The binder covered an open face of β-sheet on a DUF5655 domain-containing protein from Corynebacterium, a surface of aromatic, aliphatic and polar side chains bordered by arginine-rich loops.

Target sequence: MHPTEEDLAGFFGTHDTERHLYDVFAGRTLAGFPGTRVKVHRTQISFYHPRLFAAVWLPVRAVRGRPEAYVVVTFMLDRQLDSPRIVESVEPRPGRWTHHVLVSTPQEIDDELLGWVEQARQLADHG

Starting minibinder, 63 residues: MEIHYVGPIRVEIVRSESKTGLPSIFARMVNERTGEEDVLFLDPEDYADVTAEEILELADFPQ

Folding the sequences together gives this model.
Amino acid sequence: MHPTEEDLAGFFGTHDTERHLYDVFAGRTLAGFPGTRVKVHRTQISFYHPRLFAAVWLPVRAVRGRPEAYVVVTFMLDRQLDSPRIVESVEPRPGRWTHHVLVSTPQEIDDELLGWVEQARQLADHG
Amino acid sequence: MEIHYVGPIRVEIVRSESKTGLPSIFARMVNERTGEEDVLFLDPEDYADVTAEEILELADFPQ
């Protein structure tokens, strides 16, 4: 199941740069894995295979030192990554770590980010 | 961790501070009858007092 254009337009509104970043990210993620489902919530766009493995966010407020336009990619692993690209990570329950990565250019949707998202998808498959 | 039940649905809420302005509320939903589950990440600026019922509505989680 994939979001409609109406769903995406409603979520992104006039945030065209962020919409483009989402489209690049989602396009590459979905091309890799048939059966990935995507749902647009009021607060996030969620990716499932079959459990949630990643989400995309719009920032709700300006933060000093951040780009004018970006999205947040969130994914869950069974370990904490050590990378400067991880702006924040938390362990909301034992053995499950959420990671937040800012994406402000299409070039940041690279093999490293997609590799982390793939590991999250594999975790969601198995447990 | 806060744990609430709405019928057969277990709603887990973990609230943490974020110094980066990113969503720091973790909400996990599990229908214990069917095994269906979902997760939301929520901004405490908007959802500090969010309830289990509100989380189910936000996720459009089947009841």
């Amino acid at each position: 199941m994939h979001p409609t254009e109406e769903d995406l337009a409603g979520f992104f509104g006039t945030h065209d740069t962020e919409r483009h970043l989402y489209d690049v990210f989602a396009g590459r993620t979905l091309a890799g894995f048939p059966g990935t489902r995507v749902k647009v919530h009021r607060t996030q766009i969620s990716f499932y295979h079959p459990r949630l493995f990643a989400a995309v966010w719009l920032p709700v407020r300006a933060v000093r030192g951040r780009p004018e336009a970006y999205v947040v990619v969130t994914f869950m692993l069974d370990r904490q990554l050590d990378s400067p690209r991880i702006v924040e990570s938390v362990e909301p329950r034992p053995g499950r770590w959420t990671h937040h990565v800012l994406v402000s250019t299409p070039q940041e949707i690279d093999d490293e980010l997609l590799g982390w998202v793939e590991q999250a998808r594999q975790l969601a498959d198995h447990g | 961790m806060e744990i609430h039940y709405v019928g057969p649905i277990r709603v887990e809420i973990v609230r943490s501070e974020s110094k980066t302005g990113l969503p720091s509320i973790f909400a996990r939903m599990v229908n214990e009858r069917t095994g269906e589950e979902d997760v939301l990440f929520l901004d405490p600026e908007d959802y500090a007092d969010v309830t289990a019922e509100e989380i189910l509505e936000l996720a459009d989680f089947p009841q």

All structures and effects on binding described here came from a predictive model, not from experiments. Each mutant was made from the current lead, initially the starting design, and compared with it.

The first mutant combined R28W and F41L. Binder R28 lay against the like-charged target R93, while F41 filled a patch including target A55, W57, T74 and T98. Predicted affinity fell. The tryptophan met target P92 and R93, but the leucine reached only W57 within the patch. Lost packing probably outweighed any relief of repulsion, though the changes were not separated.

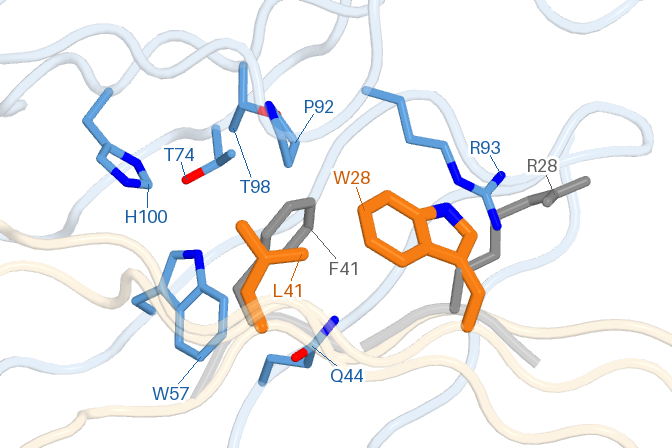
F41L and R28W near target W57, T74 and R93, with old side chains gray, new ones orange and target residues blue. Throughout, dashed lines are the polar contacts of just the one model drawn; a bond that most other predictions lack is treated as absent in the text.

I3T altered a residue in the binder's first strand that had no lasting contact with the target. It was predicted to be tolerated, and the current lead stayed. Threonine likewise lay outside the interface, which probably explained the indifference.

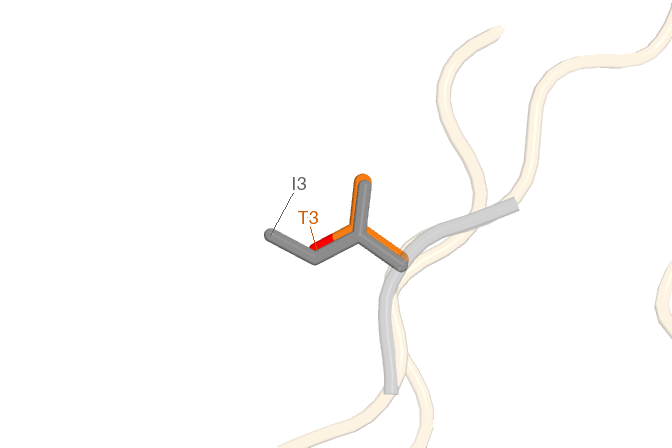
I3T, with no target residue near enough to show.

T20A and G21I changed a binder loop, where T20 hydrogen-bonded to target R66 and E88, and G21 only grazed target R61. Predicted affinity rose, and this became the current lead. The alanine made backbone hydrogen bonds with R66 and E88, while the isoleucine rested on target R61 and V63, plausibly adding nonpolar contact without sacrificing the polar anchors.

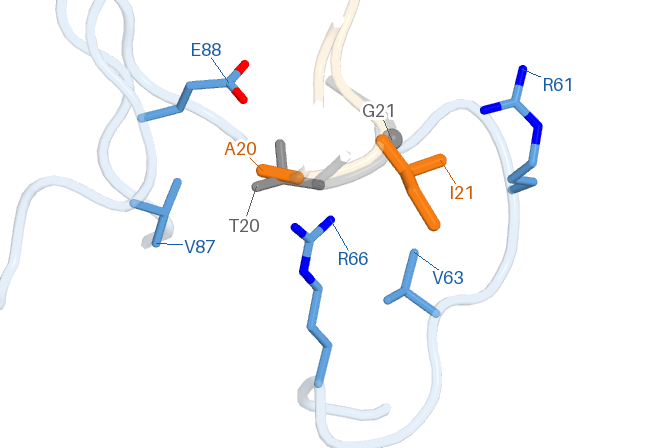
T20A and G21I beside target R61, V63, R66 and E88.

D38F and V39A lay in the binder's fourth strand. D38 hydrogen-bonded to target Y48, and V39 touched target L52. The result was a large predicted loss. Phenylalanine lay against target K39, H41 and Y48, and alanine still reached L52. Removing the aspartate's hydrogen bond or shrinking the valine could have been responsible.

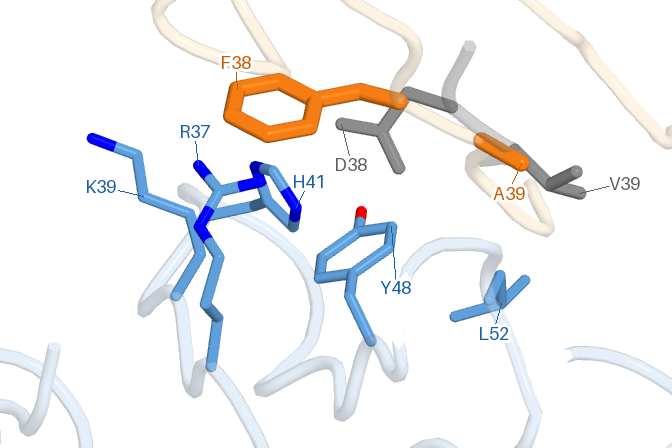
D38F and V39A near target K39, H41, Y48 and L52.

A20V came with F26W. Binder A20 held target R66 and E88, while F26, in the third strand, covered target V90, P92 and T98. Predicted affinity fell sharply. Valine lost the backbone hydrogen bonds, and tryptophan shifted to target P92 and R93, suggesting that the added bulk fitted poorly at one or both sites.

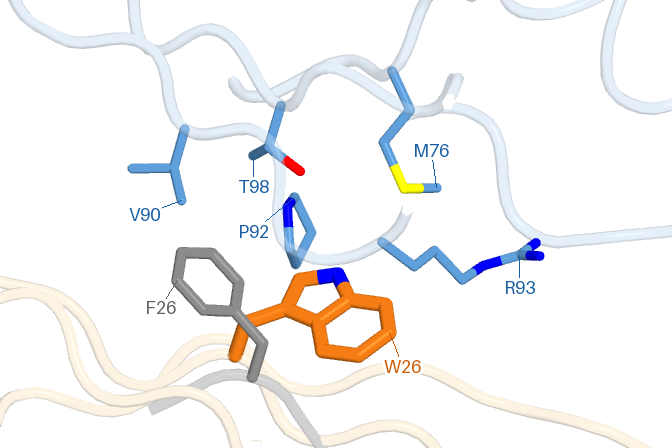
F26W near target V90, P92, R93 and T98.

Y47S shortened a binder loop residue that leaned on target T43. It was predicted to be highly damaging. Serine made no persistent target contact, although so small a loss of packing hardly explained so large an effect.

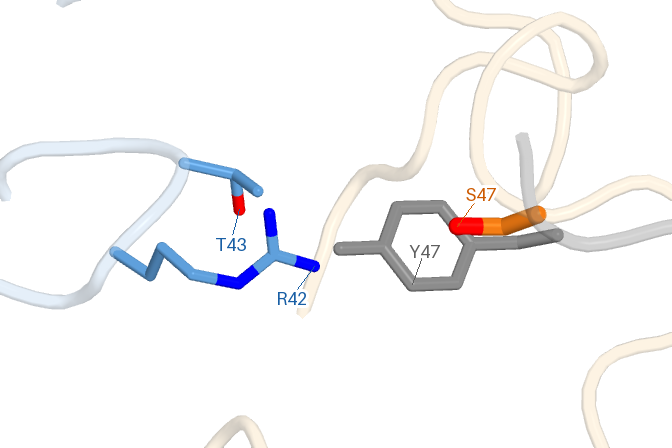
Y47S beside target R42 and T43.

S24T added a methyl group to a third-strand binder residue with no stable target partner. A predicted gain made this the current lead. Threonine reached target W57, and binder I21 gained a backbone hydrogen bond to target E88. The methyl probably filled a gap beside the indole ring, and β-branching generally suits strands.

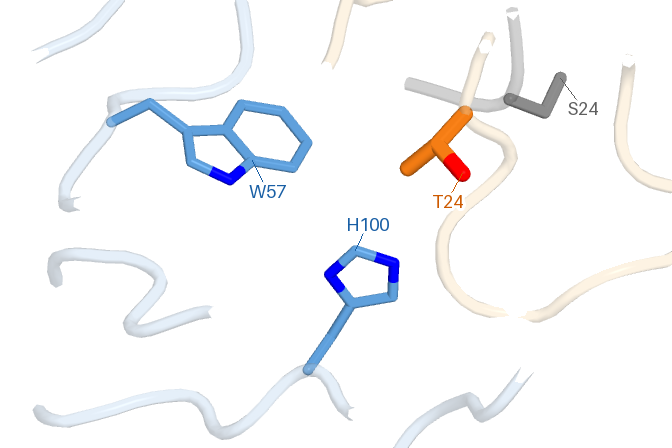
S24T beside target W57 and H100.

F41T replaced the binder ring that spanned target L52, A55, W57, T74, M76 and T98. The mutant was predicted to bind worse. Threonine preserved the backbone hydrogen bond to target Q44 but packed only against W57. Made alone, this change pointed to the value of the ring's broad nonpolar surface.

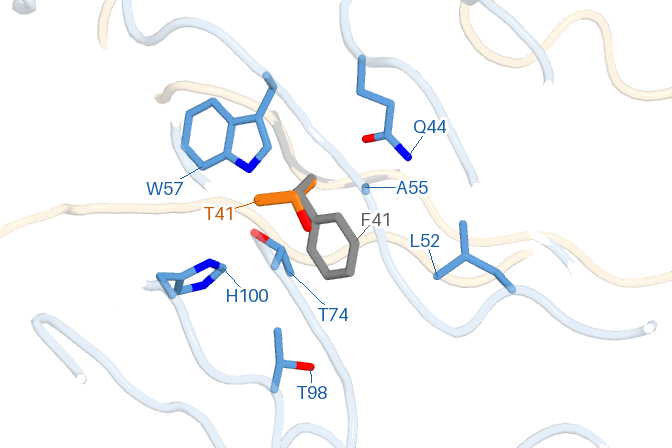
F41T among target Q44, A55, W57, T74 and T98.

In the binder's helix, L58N replaced a leucine lying along target R42. Predicted affinity fell. Asparagine hydrogen-bonded to R42, but packing against target R51 and L52 disappeared elsewhere. A short polar group may have been a poor substitute for a longer stretch of hydrocarbon.

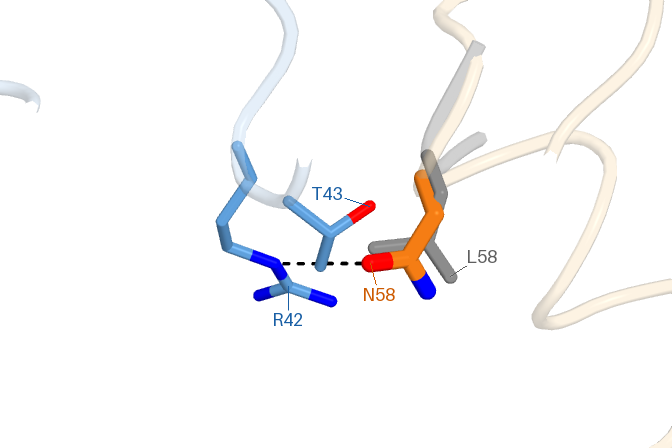
L58N beside target R42 and T43.

F26N, V39W, E45L and L58K were made together. Binder F26 touched target P92 and T98, V39 touched target L52, E45 formed a salt bridge with target R61, and L58 lay on target R42. The mutant was predicted to bind better and became the current lead. The asparagine hydrogen-bonded to target T98 and H100, and the tryptophan spread across target L52, M76, P92 and R96. The leucine and lysine made backbone hydrogen bonds with R61 and R42 respectively, the lysine despite its like charge. Better polar pairing and wider packing plausibly both contributed.

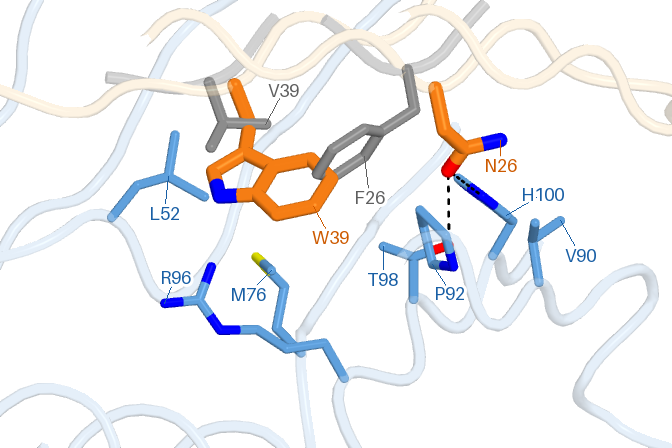
V39W and F26N among target L52, M76, P92, T98 and H100.

The next mutant carried A20I, N26H, F41Y and E57Q. Binder A20 now only brushed target V87 and E88, N26 bonded to target T98 and H100, F41 occupied its patch, and E57 paired with target R42. A large predicted loss followed. Isoleucine and glutamine made no steady contacts, histidine hydrogen-bonded only to H100, and tyrosine retained the ring's partners. Lost polar bonds or the cost of burying a hydroxyl could have explained it.

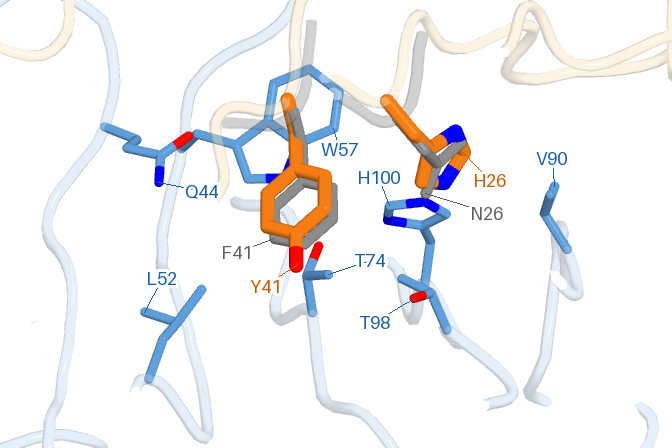
F41Y and N26H near target W57, T74, T98 and H100.

V14L, L40F, D43S and K58L altered binder residues touching target P92, Q44, P59 and R42, respectively; D43 also formed a salt bridge with target R66. Predicted affinity held about level, and the changes were not kept. Binder L14 additionally reached target V90, and F40 reached target H41, perhaps offsetting the salt bridge that serine gave up.

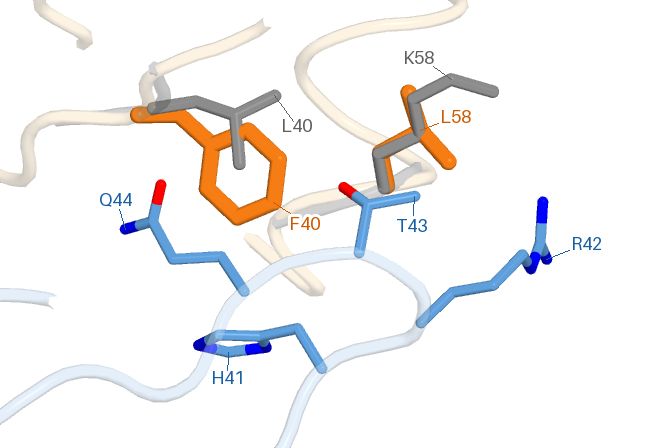
K58L and L40F beside target H41, R42 and Q44.

E12Y, L22E, L42H and D46L followed. Binder E12 paired with target R93, L22 nestled against target W57, V72 and V87, L42 touched target T43, and D46 bonded to the backbone of target V60 and R61. Predicted affinity fell steeply. Tyrosine and the new leucine lost contact, histidine reached W57, and glutamate took over the bonds to V60 and R61. A charged residue probably could not occupy the oily site that L22 had filled, one of several possible costs.

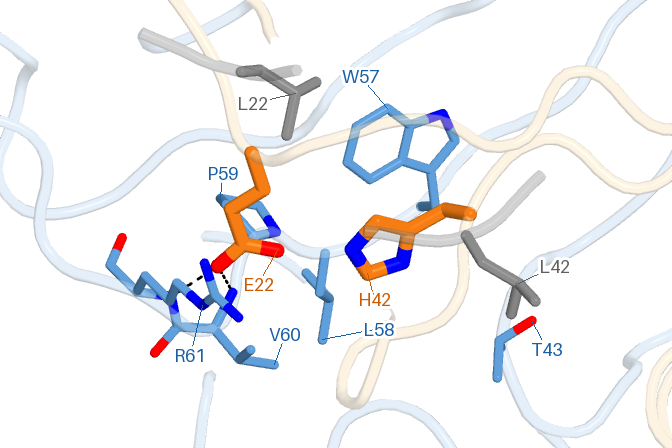
L22E and L42H near target T43, W57, V60 and R61, with the old binder overlaid on the new pose.

W39V restored the binder's original valine where tryptophan covered target L52, M76, P92 and R96. The reversal was predicted to be damaging. Valine kept L52 and the backbone bond to target Q44 but fell short of the rest. This isolated a benefit of tryptophan, most likely its reach.

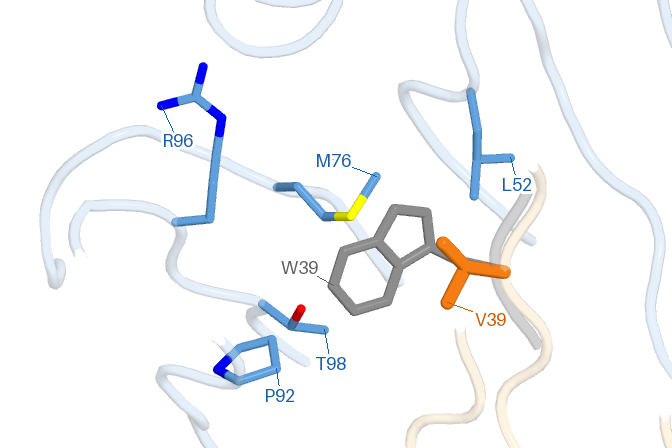
W39V among target L52, M76, P92 and R96.

T24Y, W39Y, F41Y and L42F were then combined. Binder T24 touched target W57 and H100, W39 and F41 covered their neighboring patches, and L42 met target T43. The mutant was predicted to bind far worse. Binder Y24 left W57 for target E88 and V90, Y39 exchanged target P92 and R96 for a hydrogen bond to R93, Y41 kept its contacts, and F42 scarcely met the target. Crowding or a buried hydroxyl were plausible causes.

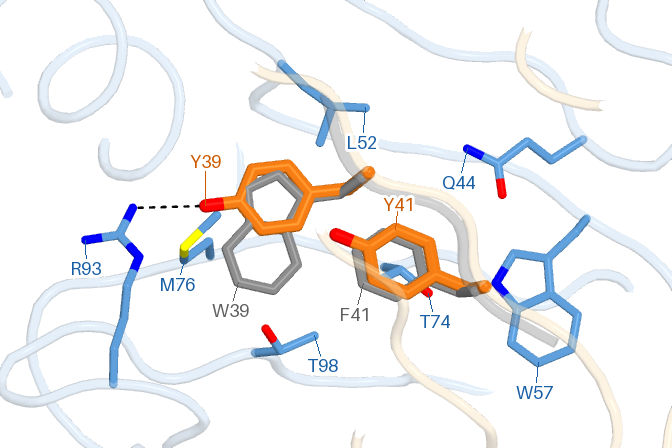
F41Y and W39Y near target L52, W57, M76 and R93.

N26K and F41W replaced the binder's hydrogen-bond partner for target T98 and H100 and its ring beside target W57. Together they were predicted to be severely damaging. Lysine traded those bonds for a salt bridge to target E88, and tryptophan added target L52 and M76, but binder L45 and D46 lost their hydrogen bonds to the target's V60–R61 loop. The larger ring may have displaced the binder slightly.

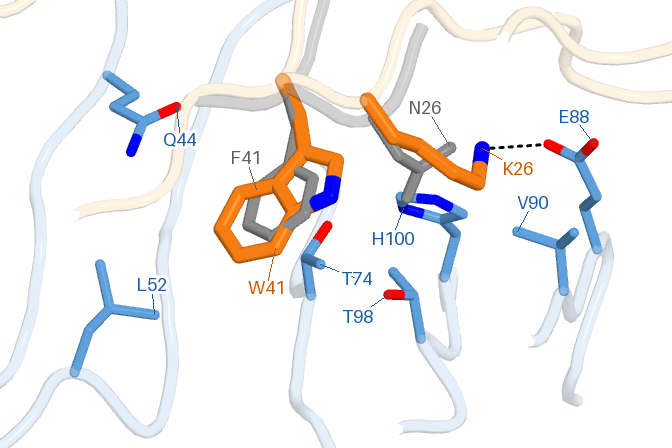
F41W and N26K among target L52, E88, T98 and H100.

S16V accompanied F41H. Binder S16 hydrogen-bonded to target E88, and F41 lay on target A55, W57, T74, T98 and H100. The pair brought a predicted loss. Valine touched target E88 and V90 without the hydrogen bond, while histidine lost A55 and T98, possibly being too small and polar for the patch.

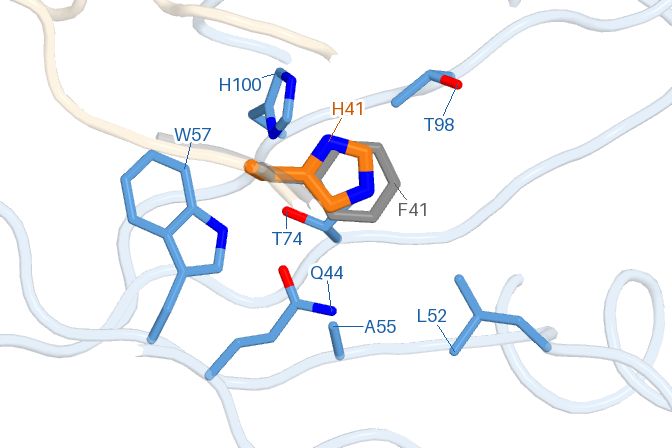
F41H among target A55, W57, T74, T98 and H100.

E12K, S16A, L42I and L45Y changed binder residues that engaged target R93, E88, T43 and R61, respectively. Predicted affinity fell. Lysine bonded to the backbone of target P92 and tyrosine added contact with target V63, but alanine and isoleucine made only glancing contacts. The additions apparently did not repay losses that included the R93 salt bridge and the E88 hydrogen bond.

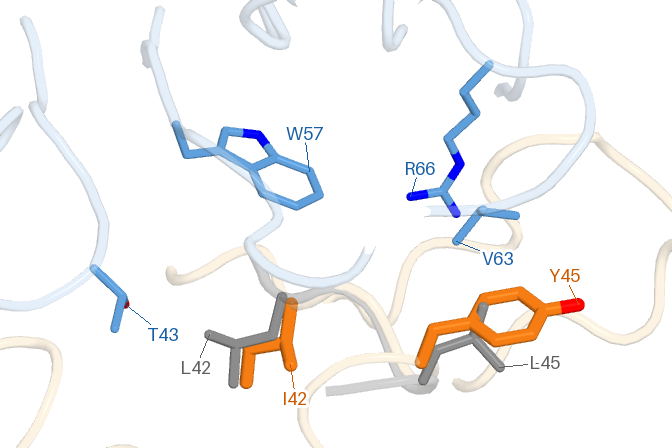
L45Y and L42I near target T43, W57 and V63.

The best design carried T20A, G21I, S24T, F26N, V39W, E45L and L58K. It had a confidently modelled interface and was predicted to bind far better than the start.

Final sequence: MEIHYVGPIRVEIVRSESKAILPTINARMVNERTGEEDWLFLDPLDYADVTAEEILEKADFPQ

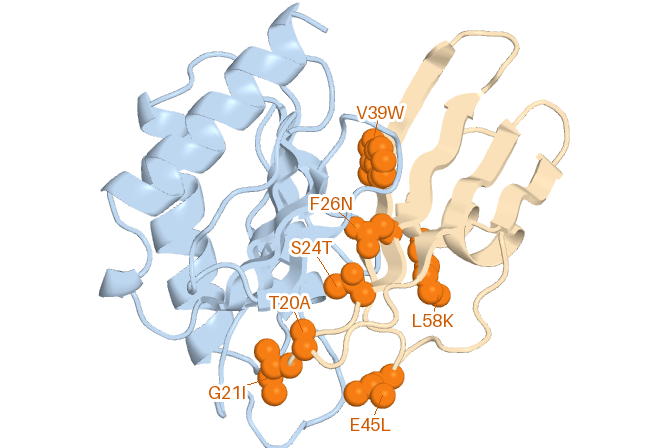
The final complex, with the target pale blue, the binder pale orange and side chains that differ from the start as orange spheres.

Overall, the predictions favored a binder strand held to target Q44 by backbone hydrogen bonds, with tryptophan at position 39 reaching target M76 and P92, and phenylalanine at 41 against target W57 and its neighbors. They also favored a compact threonine at binder position 24 and tyrosine over serine at 47. With less certainty, because changes came in groups, they favored small A20 and nonpolar I21 and L22 in the binder's loop, N26 facing target T98 and H100, and polar partners at binder E12, S16, D38, D46 and E57.

The predictions argued against shrinking binder position 39, placing asparagine at 58, or replacing F41, since every mutant lacking that phenylalanine fared worse. Extra bulk was no general remedy: several mutants with larger side chains found new contacts yet lost predicted affinity.